# Shaping an antibody against a cyanobacterial ANTAR domain-containing protein

A glutamine, polar between two greasy leucines in a helix, stands out at the site considered here. It belongs to an ANTAR domain-containing protein from Cyanobacteriota, and the binder is an antibody Fv. All effects on binding are estimated from modeled structures, and neither the structures nor the effects have been tested experimentally.

Target sequence: MIPIREIAQQALTTGRLTVEAEKLIGQLLLSASYSLEDLNAYMSLQLAAMAGRVKQESLELAQANYS

Starting design: VH: QVQLVQSGAEVKKPGASVKVSCKASGYTFTTLLFNWMRQAPGQGLEWMGWIKIGNGEATYADKFQGRVTFTLDTSISTAYMELSRLRSDDTAVYYCARYELGRLGGGWPRFIWGQGTLVTVSS VL: DVVMTQSPLSLPVTLGQPASISCRSSQSLEEDNFPTQLHWYLQKPGQSPQLLIYLVSNRASGVPDRFSGSGSGTDFTLKISRVEAEDVGVYYCMQTEKGLITFGQGTKLEIK

Here is the predicted structure of the unmutated complex.
């Protein structure tokens, strides 16, 4: 199982966070399967998503369902 | 809205132990971590370590290894820090702080601090 | 362990003048492909510490734009472009990068 920091790195690099990746992060957080480095990466991903540098697939699908 | 309320001030003799409580109100135990810090009079902040809520795994700063223990009682939303073999240079204000992780794309990361607990160690 | 060293430790400043605080880490805080985990806190008299700057240069919510952060590697700086009376207190840099949390010694800012 890949750690949160690798998932975050992939999303930061591609500019996209897939629904599958977002779900996996949630599972890792709930299971306490993370280090401080993982939490730091999650916060960086959160900042990038808020700034629009990473697009969340889940939000794009929700917007498409409105149209 | 979310508050961390710490136990009251304590006076201890050298060699004793102290246990400080930190109660989170409401549903705040969705916080992933509790951190413990201290600040001696006229001195800077010093991180003592943290505890994961999900599994109770604690990490201690090297300086406190062997003297400090963190525990949780999730049934009453309370974290504890116990420091043993107290010395006069353990006199400090002790803080708990939750590490705030919002939802992805949500709020800013930050600590939410308790009000502090003064522990005085004197003979 | 990472040691964080601040200078100066005492910083008397005239109202309206700039202030600058340096923070140096004993190890590089750079990680490939991730922002540097270096943060600044202010502890006002009688209060708990409050976040000013996160990830080197990002102002926390409600922090005035006269506060700015910069730096990389081992050297970081907090600047206040124009000191106000409400800025008095102790400023800390803090790192969260290397598996542990470490604070600098603090810089006490006072109005002269």
């Amino acid at each position: 199982m890949i750690p949160i920091r690798e998932i975050a790195q992939q999303a930061l690099t591609t500019g996209r966070l897939t629904v599958e990746a977002e779900k996996l992060i949630g599972q890792l957080l709930l299971s306490a399967s993370y280090s401080l480095e993982d939490l730091n990466a999650y916060m960086s991903l959160q900042l990038a998503a808020m700034a629009g540098r990473v697009k969340q697939e889940s939000l794009e699908l929700a917007q498409a369902n409105y149209s | 809205q979310v508050q961390l309320v710490q136990s009251g001030a304590e006076v201890k003799k050298p060699g004793a132990s102290v246990k400080v409580s930190c109660k989170a109100s409401g549903y705040t135990f969705t916080t992933l971590l509790f951190n413990w810090m201290r600040q001696a009079p006229g001195q800077g902040l010093e991180w003592m370590g943290w505890i994961k809520i999900g599994n109770g795994e604690a990490t201690y700063a090297d300086k406190f290894q062997g003297r400090v223990t963190f525990t949780l009682d999730t049934s009453i939303s309370t974290a504890y820090m116990e420091l043993s073999r107290l010395r006069s240079d353990d006199t400090a204000v002790y803080y708990c702080a939750r590490y705030e992780l919002g939802r992805l794309g949500g709020g800013w990361p930050r600590f939410i601090w308790g009000q502090g607990t003064l522990v005085t160690v004197s003979s | 362990d990472v040691v964080m060293t601040q200078s100066p430790l005492s910083l008397p400043v005239t109202l309206g003048q700039p202030a600058s605080i340096s923070c140096r880490s004993s190890q590089s805080l750079e990680e490939d492909n991730f922002p540097t985990q270096l943060h600044w806190y202010l502890q006002k008299p009688g209060q708990s510490p409050q976040l000013l700057i996160y990830l080197v240069s990002n102002r926390a919510s409600g922090v005035p734009d006269r506060f700015s952060g910069s730096g990389s590697g081992t050297d970081f700086t907090l600047k206040i472009s124009r000191v106000e009376a409400e800025d008095v207190g102790v400023y800390y840099c803090m790192q969260t990068e290397k598996g542990l949390i470490t604070f600098g010694q603090g810089t006490k800012l006072e109005i002269k």

Numbering is sequential along each chain and follows no antibody scheme. Each trial mutates the template, meaning the best design so far. The first template is the starting design, which has no reliably modeled position on the target.

## Heavy-chain p.Gly106Ile and light-chain p.Phe34Leu

Q: Would swapping the template for the p.Gly106Ile, p.Phe34Leu variant improve binding?

A: No, it is predicted to be a lateral change. Heavy-chain Ile106 grazes target Gln46, Met50 and Leu59, and light-chain Leu34 rests against target Leu12. These modest contacts bring no evident advantage, so the template stays.

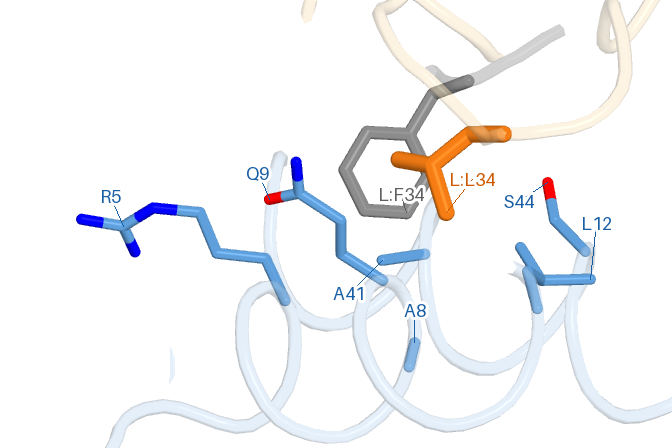
Light-chain p.Phe34Leu near target Gln9, Leu12 and Ser44, with the old side chain gray, the new one orange and target residues blue. Dashes in these pictures mark polar contacts in a single prediction; the discussion ignores those that don't recur across predictions.

## Heavy-chain p.Gly106Met and light-chain p.Leu100Trp

Q: Weaker or stronger: the binder with p.Gly106Met and p.Leu100Trp?

A: Neither, by prediction. With larger hydrophobic side chains in CDR-H3 and CDR-L3, the binder still finds no settled position, and neither mutation is kept.

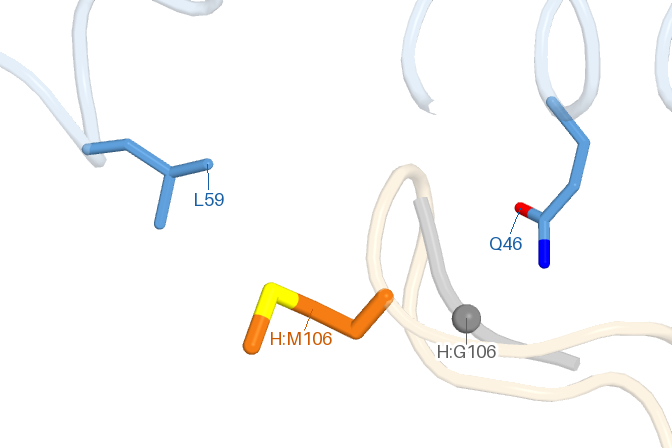
Heavy-chain p.Gly106Met with target Gln46 and Leu59.

## Light-chain p.Pro35Asp and p.Glu97Gln

Q: How does the p.Pro35Asp, p.Glu97Gln variant fare compared with the template?

A: It is predicted to fare better. A defined interface appears, in which light-chain Asp35 in CDR-L1 hydrogen-bonds to target Ser44 through both backbone and side chain. Proline has neither a backbone NH nor a polar side chain, which may explain the gain. However, light-chain Gln97 in CDR-L3 brushes target Glu37 and Asn40, and removing a negative charge near that glutamate could also help. Both mutations enter the template.

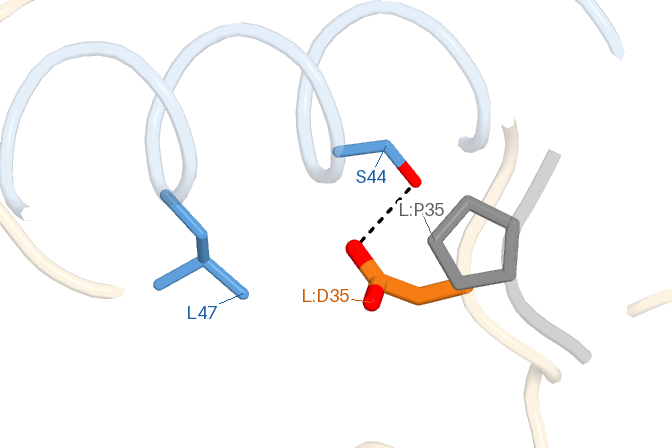
Light-chain p.Pro35Asp with target Ser44 and Leu47.

## Heavy-chain p.Leu32Ile and p.Gly54Asn

Q: Do p.Leu32Ile and p.Gly54Asn render the binder less effective?

A: Yes, it is predicted to be less effective. In the template, heavy-chain Leu32 in CDR-H1 lies against target Leu29 and Tyr34, with a backbone hydrogen bond to the latter, while heavy-chain Gly54 in CDR-H2 skims target Ala32. The variant cannot be placed reliably and is dropped. CDR-H2 may need glycine's flexibility, though neither mutation is tested alone.

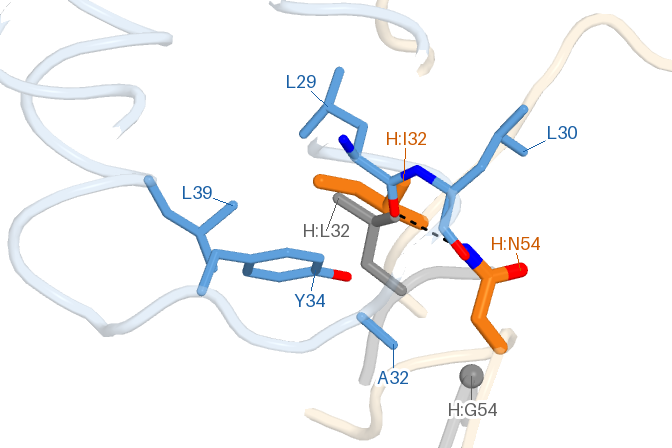
Heavy-chain p.Leu32Ile and p.Gly54Asn with target Leu29, Ala32 and Tyr34.

## Heavy-chain p.Lys52Trp and p.Gly106Ile

Q: Is the p.Lys52Trp, p.Gly106Ile variant likely to gain or lose affinity?

A: It is expected to lose affinity. Heavy-chain Lys52 in CDR-H2 hydrogen-bonds to the backbone of target Ala32 and Tyr34, whereas heavy-chain Gly106 hardly reaches target Met50. A rigid indole probably cannot reproduce the lysine's bonds. The variant has no clear binding mode, and the template stands.

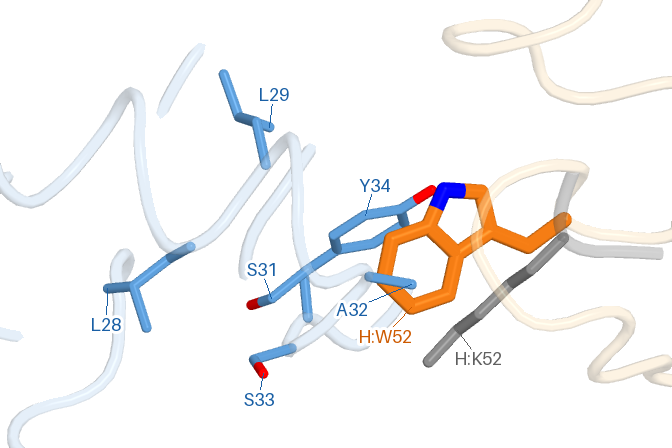
Heavy-chain p.Lys52Trp laid onto the template's pose, near target Ala32, Ser33 and Tyr34.

## Heavy-chain p.Asn55Tyr and light-chain p.Glu31Tyr

Q: Would adopting p.Asn55Tyr and p.Glu31Tyr improve on the template?

A: No, the prediction is a setback. Heavy-chain Asn55 sits against target Ala32, and light-chain Glu31 forms a salt bridge with target Arg5. The tyrosines add bulk and remove that charge, either of which could explain why the variant's placement becomes uncertain. Neither is kept.

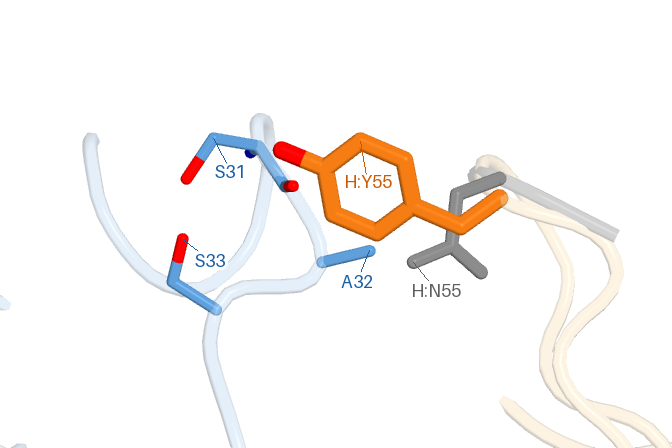
Heavy-chain p.Asn55Tyr laid onto the template's pose, near target Ser31, Ala32 and Ser33.

## Heavy-chain p.Leu104Gln and p.Gly106Ser

Q: Weaker or stronger: the binder with p.Leu104Gln and p.Gly106Ser?

A: Weaker, as modeled. Heavy-chain Leu104 in CDR-H3 nestles among target Tyr42, Leu45 and Gln46, a largely hydrophobic patch that probably suits glutamine poorly. Serine may also restrict the loop where heavy-chain Gly106 grazes target Met50. No dependable pose remains, and the variant is discarded.

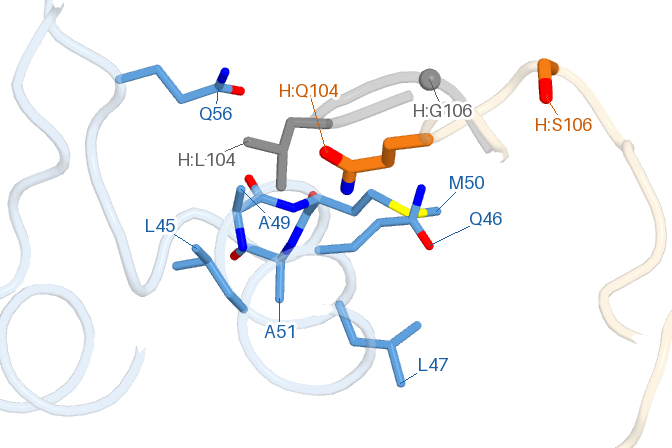
Heavy-chain p.Leu104Gln and p.Gly106Ser laid onto the template's pose, near target Leu45, Gln46 and Met50.

## Heavy-chain p.Thr31Ser and p.Trp108Ile

Q: How does the p.Thr31Ser, p.Trp108Ile variant fare?

A: It is predicted to fare far better than the template. Heavy-chain Trp108 only brushes target Gln46, but Ile108 presses against target Met43 and Met50, suggesting that a compact aliphatic group fits these methionines better. Within CDR-H3, a backbone hydrogen bond to target Gln46 passes from Gly102 to Gly105. Heavy-chain position 31 makes no lasting contact before or after, though an indirect contribution is possible. Both mutations are carried forward.

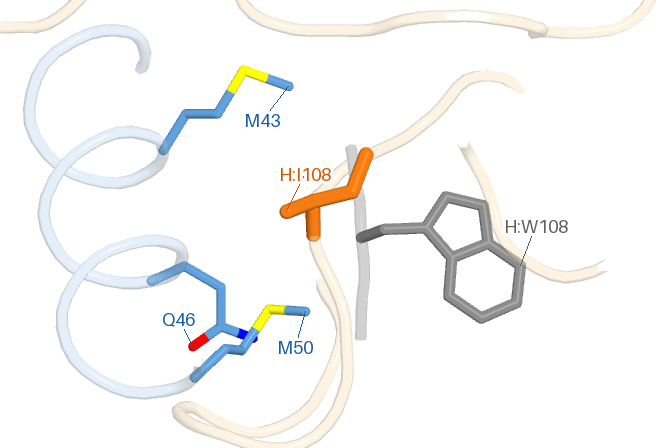
Heavy-chain p.Trp108Ile with target Met43, Gln46 and Met50.

## Heavy-chain p.Leu32Arg and p.Phe34Met

Q: Do p.Leu32Arg and p.Phe34Met make the binder less effective?

A: Yes, predicted binding declines. Heavy-chain Arg32 retains leucine's contacts with target Leu29 and Tyr34, and heavy-chain position 34 has no steady contact either way. Heavy-chain Leu33 gains target Leu39 and light-chain Glu31 pairs with target Arg5, but heavy-chain Leu101 loses target Leu29 and heavy-chain Gly105 its bond to target Gln46. The cost may therefore be an indirect disturbance of CDR-H3. The template stays.

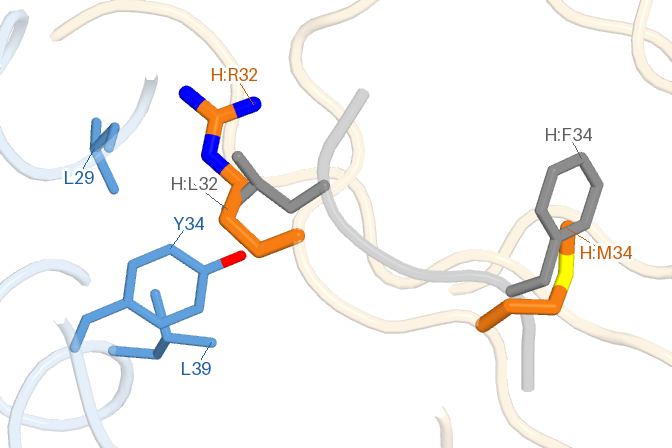
Heavy-chain p.Leu32Arg and p.Phe34Met with target Leu29, Tyr34 and Leu39.

## Heavy-chain p.Gly102Met and light-chain p.Leu55Phe

Q: Is affinity likely to rise or fall with p.Gly102Met and p.Leu55Phe?

A: It is expected to fall sharply. Heavy-chain Gly102 makes a backbone hydrogen bond to target Tyr42, whereas Met102 merely grazes target Tyr42 and Gln46. Light-chain Phe55 meets target Met43 and Leu47 as leucine does. Light-chain Asp35 takes over the contact with target Leu47 from light-chain Asn58 and gains a salt bridge to target Arg53. The added bulk plausibly distorts a close fit, and both mutations are dropped.

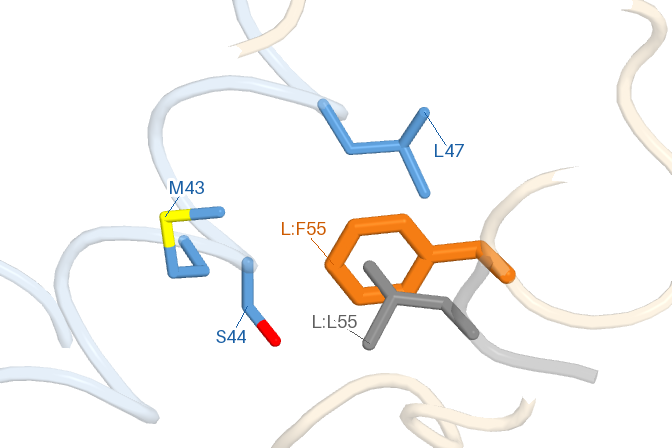
Light-chain p.Leu55Phe with target Met43, Ser44 and Leu47.

## Light-chain p.Asn58Met and p.Gln97Tyr

Q: Would replacing the template with the p.Asn58Met, p.Gln97Tyr variant be an improvement?

A: No, it is a computed setback. Light-chain Met58 in CDR-L2 gives up asparagine's contact with target Leu47, while light-chain Tyr97, like glutamine, only skims target Asn40. Light-chain Phe34 loses target Ala8, and light-chain Gln37 its hydrogen bond to target Asn40. New heavy-chain contacts with target Leu39 and Tyr42 apparently fail to compensate, so the template stands.

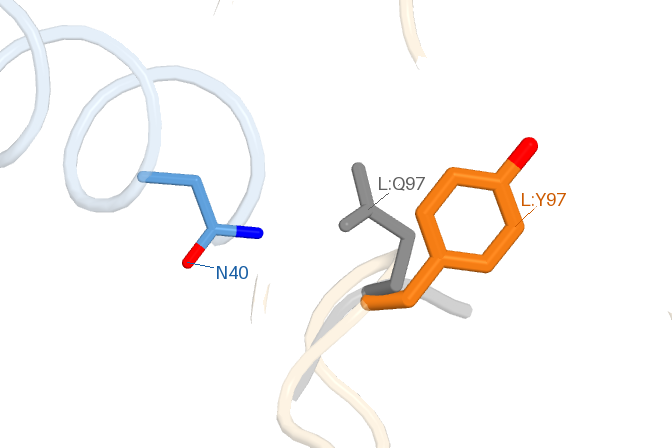
Light-chain p.Gln97Tyr with target Asn40.

## Heavy-chain p.Arg103Gln and light-chain p.Asp35Glu

Q: Weaker or stronger: the binder with p.Arg103Gln and p.Asp35Glu?

A: Neither, as modeled. Heavy-chain position 103 bonds to target Gln46 through its backbone with either side chain. The longer light-chain Glu35 keeps the backbone bond to target Ser44 but trades the side-chain bond for packing against target Ser44 and Leu47 and a salt bridge with Arg53. Light-chain Phe34 loses target Ala8. Gains and losses seem to cancel, and the template is unchanged.

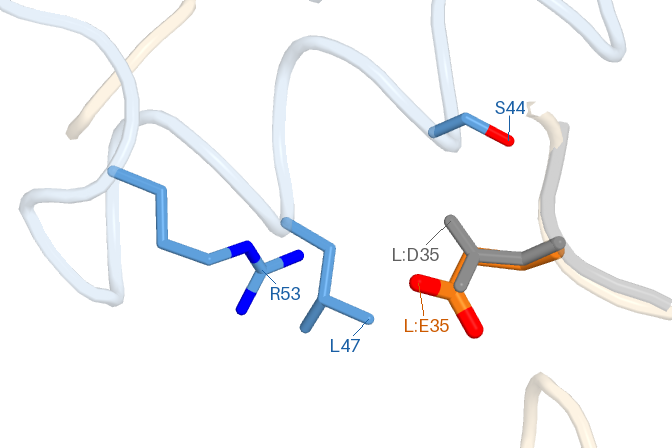
Light-chain p.Asp35Glu with target Ser44, Leu47 and Arg53.

## Heavy-chain p.Leu32Ile and light-chain p.Gly99Phe

Q: How does the p.Leu32Ile, p.Gly99Phe variant compare with the template?

A: It is predicted to fare better. Heavy-chain Ile32 preserves the contacts with target Leu29 and Tyr34, and neighboring Leu33 now also meets that tyrosine. Light-chain Phe99, like glycine, scarcely reaches target Leu36. The contacts do not reveal which mutation helps, and both join the template. Since isoleucine is tolerated here, heavy-chain p.Gly54Asn becomes the likelier cause of their earlier joint setback.

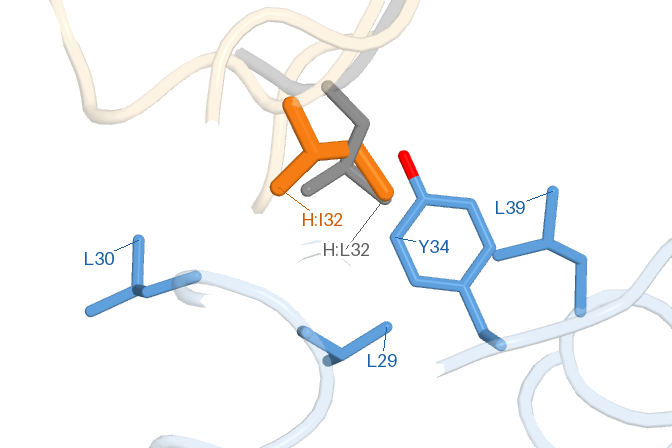
Heavy-chain p.Leu32Ile with target Leu29, Tyr34 and Leu39.

## Heavy-chain p.Trp50Ile and light-chain p.His39Met

Q: Do p.Trp50Ile and p.His39Met render the binder less effective?

A: Yes, far less effective by prediction. Heavy-chain Trp50 in CDR-H2 covers target Leu36 and Leu39, while Ile50 just brushes Leu36. Light-chain His39 contacts target Met43, but Met39 meets target Leu47 instead. The binder shifts and, despite new contacts elsewhere, heavy-chain Ile32 and Leu101 let go of target Tyr34 and Leu29, respectively. One or both rings probably brace the interface, and the template retains them.

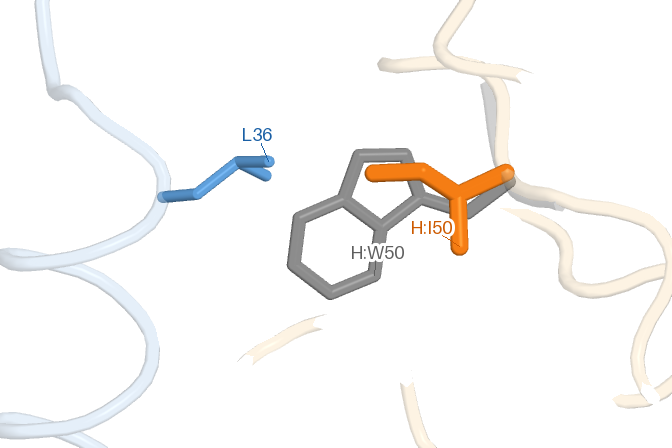
Heavy-chain p.Trp50Ile near target Leu36, with the template laid onto the variant's pose.

## Heavy-chain p.Gly102Ser and p.Gly107Met

Q: Is the p.Gly102Ser, p.Gly107Met variant likely to gain or lose affinity?

A: It is expected to lose a great deal. Heavy-chain Gly102 lightly touches target Tyr42 and Gln46, and heavy-chain Gly107 makes a backbone hydrogen bond to that glutamine. Side chains here may crowd or reshape CDR-H3. The variant lacks a reliable pose and is set aside.

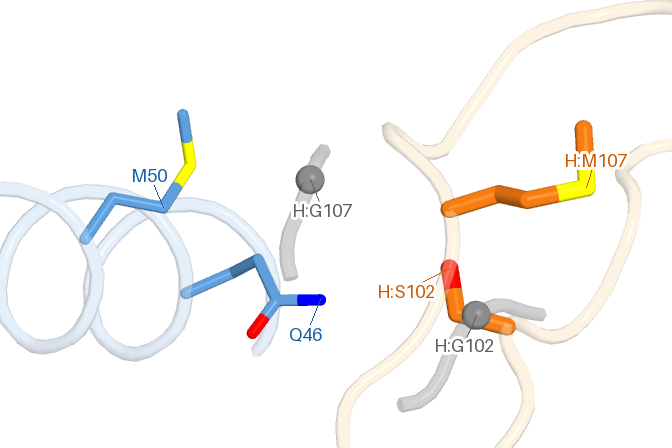
Heavy-chain p.Gly102Ser and p.Gly107Met laid onto the template's pose, near target Gln46 and Met50.

## Heavy-chain p.Trp50Leu and light-chain p.Asn33Tyr

Q: Would switching to the p.Trp50Leu, p.Asn33Tyr variant improve binding?

A: No, a large setback is predicted. Leucine probably cannot span target Leu36 and Leu39 as heavy-chain Trp50 does, and tyrosine may be too large to reproduce the hydrogen bond from light-chain Asn33 to target Gln9. The binder no longer settles into a clear position, and the template stays.

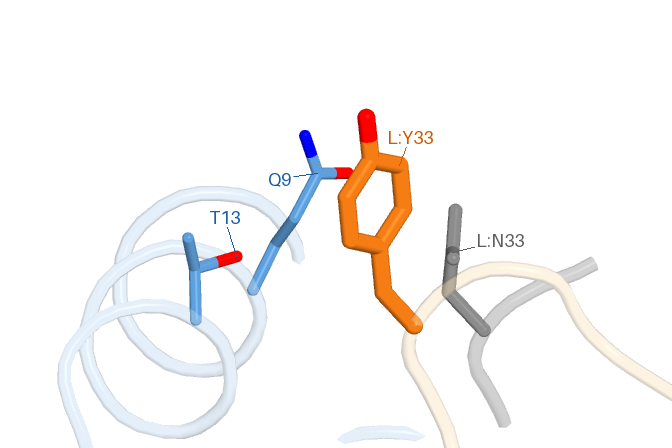
Light-chain p.Asn33Tyr with target Gln9 and Thr13.

## Heavy-chain p.Gly107Asn and light-chain p.Phe34Arg

Q: Weaker or stronger: the binder with p.Gly107Asn and p.Phe34Arg?

A: Much weaker, as modeled. Light-chain Phe34 lies among target Arg5, Ala8, Gln9, Leu12, Ala41 and Ser44. Arginine would bring charge into this partly hydrophobic patch beside another arginine, while heavy-chain Asn107 may disturb glycine's backbone bond to target Gln46. Either could explain the loss of a defined pose, and neither is kept.

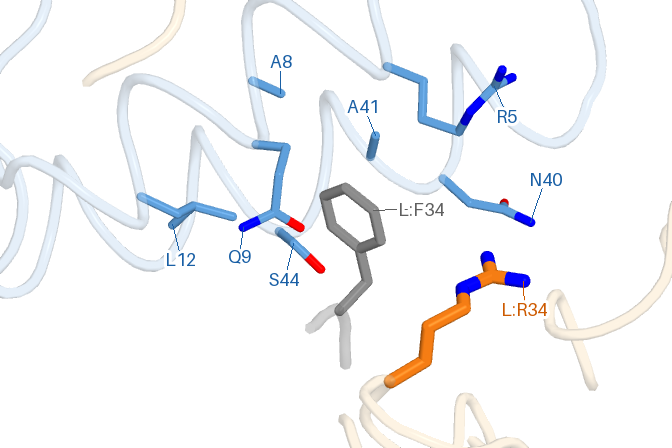
Light-chain p.Phe34Arg laid onto the template's pose, near target Arg5, Leu12 and Ala41.

## What this target wants from a binder

The best design overall carries heavy-chain p.Thr31Ser, p.Leu32Ile and p.Trp108Ile with light-chain p.Pro35Asp, p.Glu97Gln and p.Gly99Phe. It is predicted to bind far better than the starting design, through a confidently modeled interface.

Final design: VH: QVQLVQSGAEVKKPGASVKVSCKASGYTFTSILFNWMRQAPGQGLEWMGWIKIGNGEATYADKFQGRVTFTLDTSISTAYMELSRLRSDDTAVYYCARYELGRLGGGIPRFIWGQGTLVTVSS VL: DVVMTQSPLSLPVTLGQPASISCRSSQSLEEDNFDTQLHWYLQKPGQSPQLLIYLVSNRASGVPDRFSGSGSGTDFTLKISRVEAEDVGVYYCMQTQKFLITFGQGTKLEIK

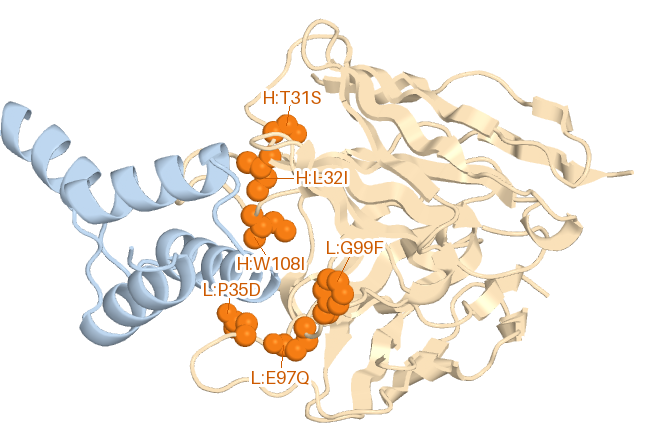
The final complex, with the target pale blue, the binder pale orange and side chains that differ from the start as orange spheres.

In the heavy chain, the predictions favor a glycine-rich CDR-H3 whose backbone at positions 103, 105 and 107 hydrogen-bonds to target Gln46. Aliphatic side chains flank these bonds, with Leu104 against target Tyr42 and Leu45, and Ile108 against target Met43. Also favored are heavy-chain Ile32 beside target Leu29 and Tyr34, the broad ring of Trp50 over target Leu36 and Leu39, and Lys52 as a hydrogen-bond donor to the target backbone.

In the light chain, they favor aromatic Phe34 between two polar residues, Asn33 for target Gln9 and an acidic residue at 35 for target Ser44. Light-chain His39, Leu55 and Asn58 cover the patch formed by target Met43 and Leu47.

Because the mutations come in pairs, individual blame remains an inference. Still, the predictions argue against adding side chains at heavy-chain Gly102 or Gly107, shrinking heavy-chain Trp50, making heavy-chain Leu104 polar, putting a positive charge at light-chain position 34, or replacing hydrogen-bonding side chains with bulky rings.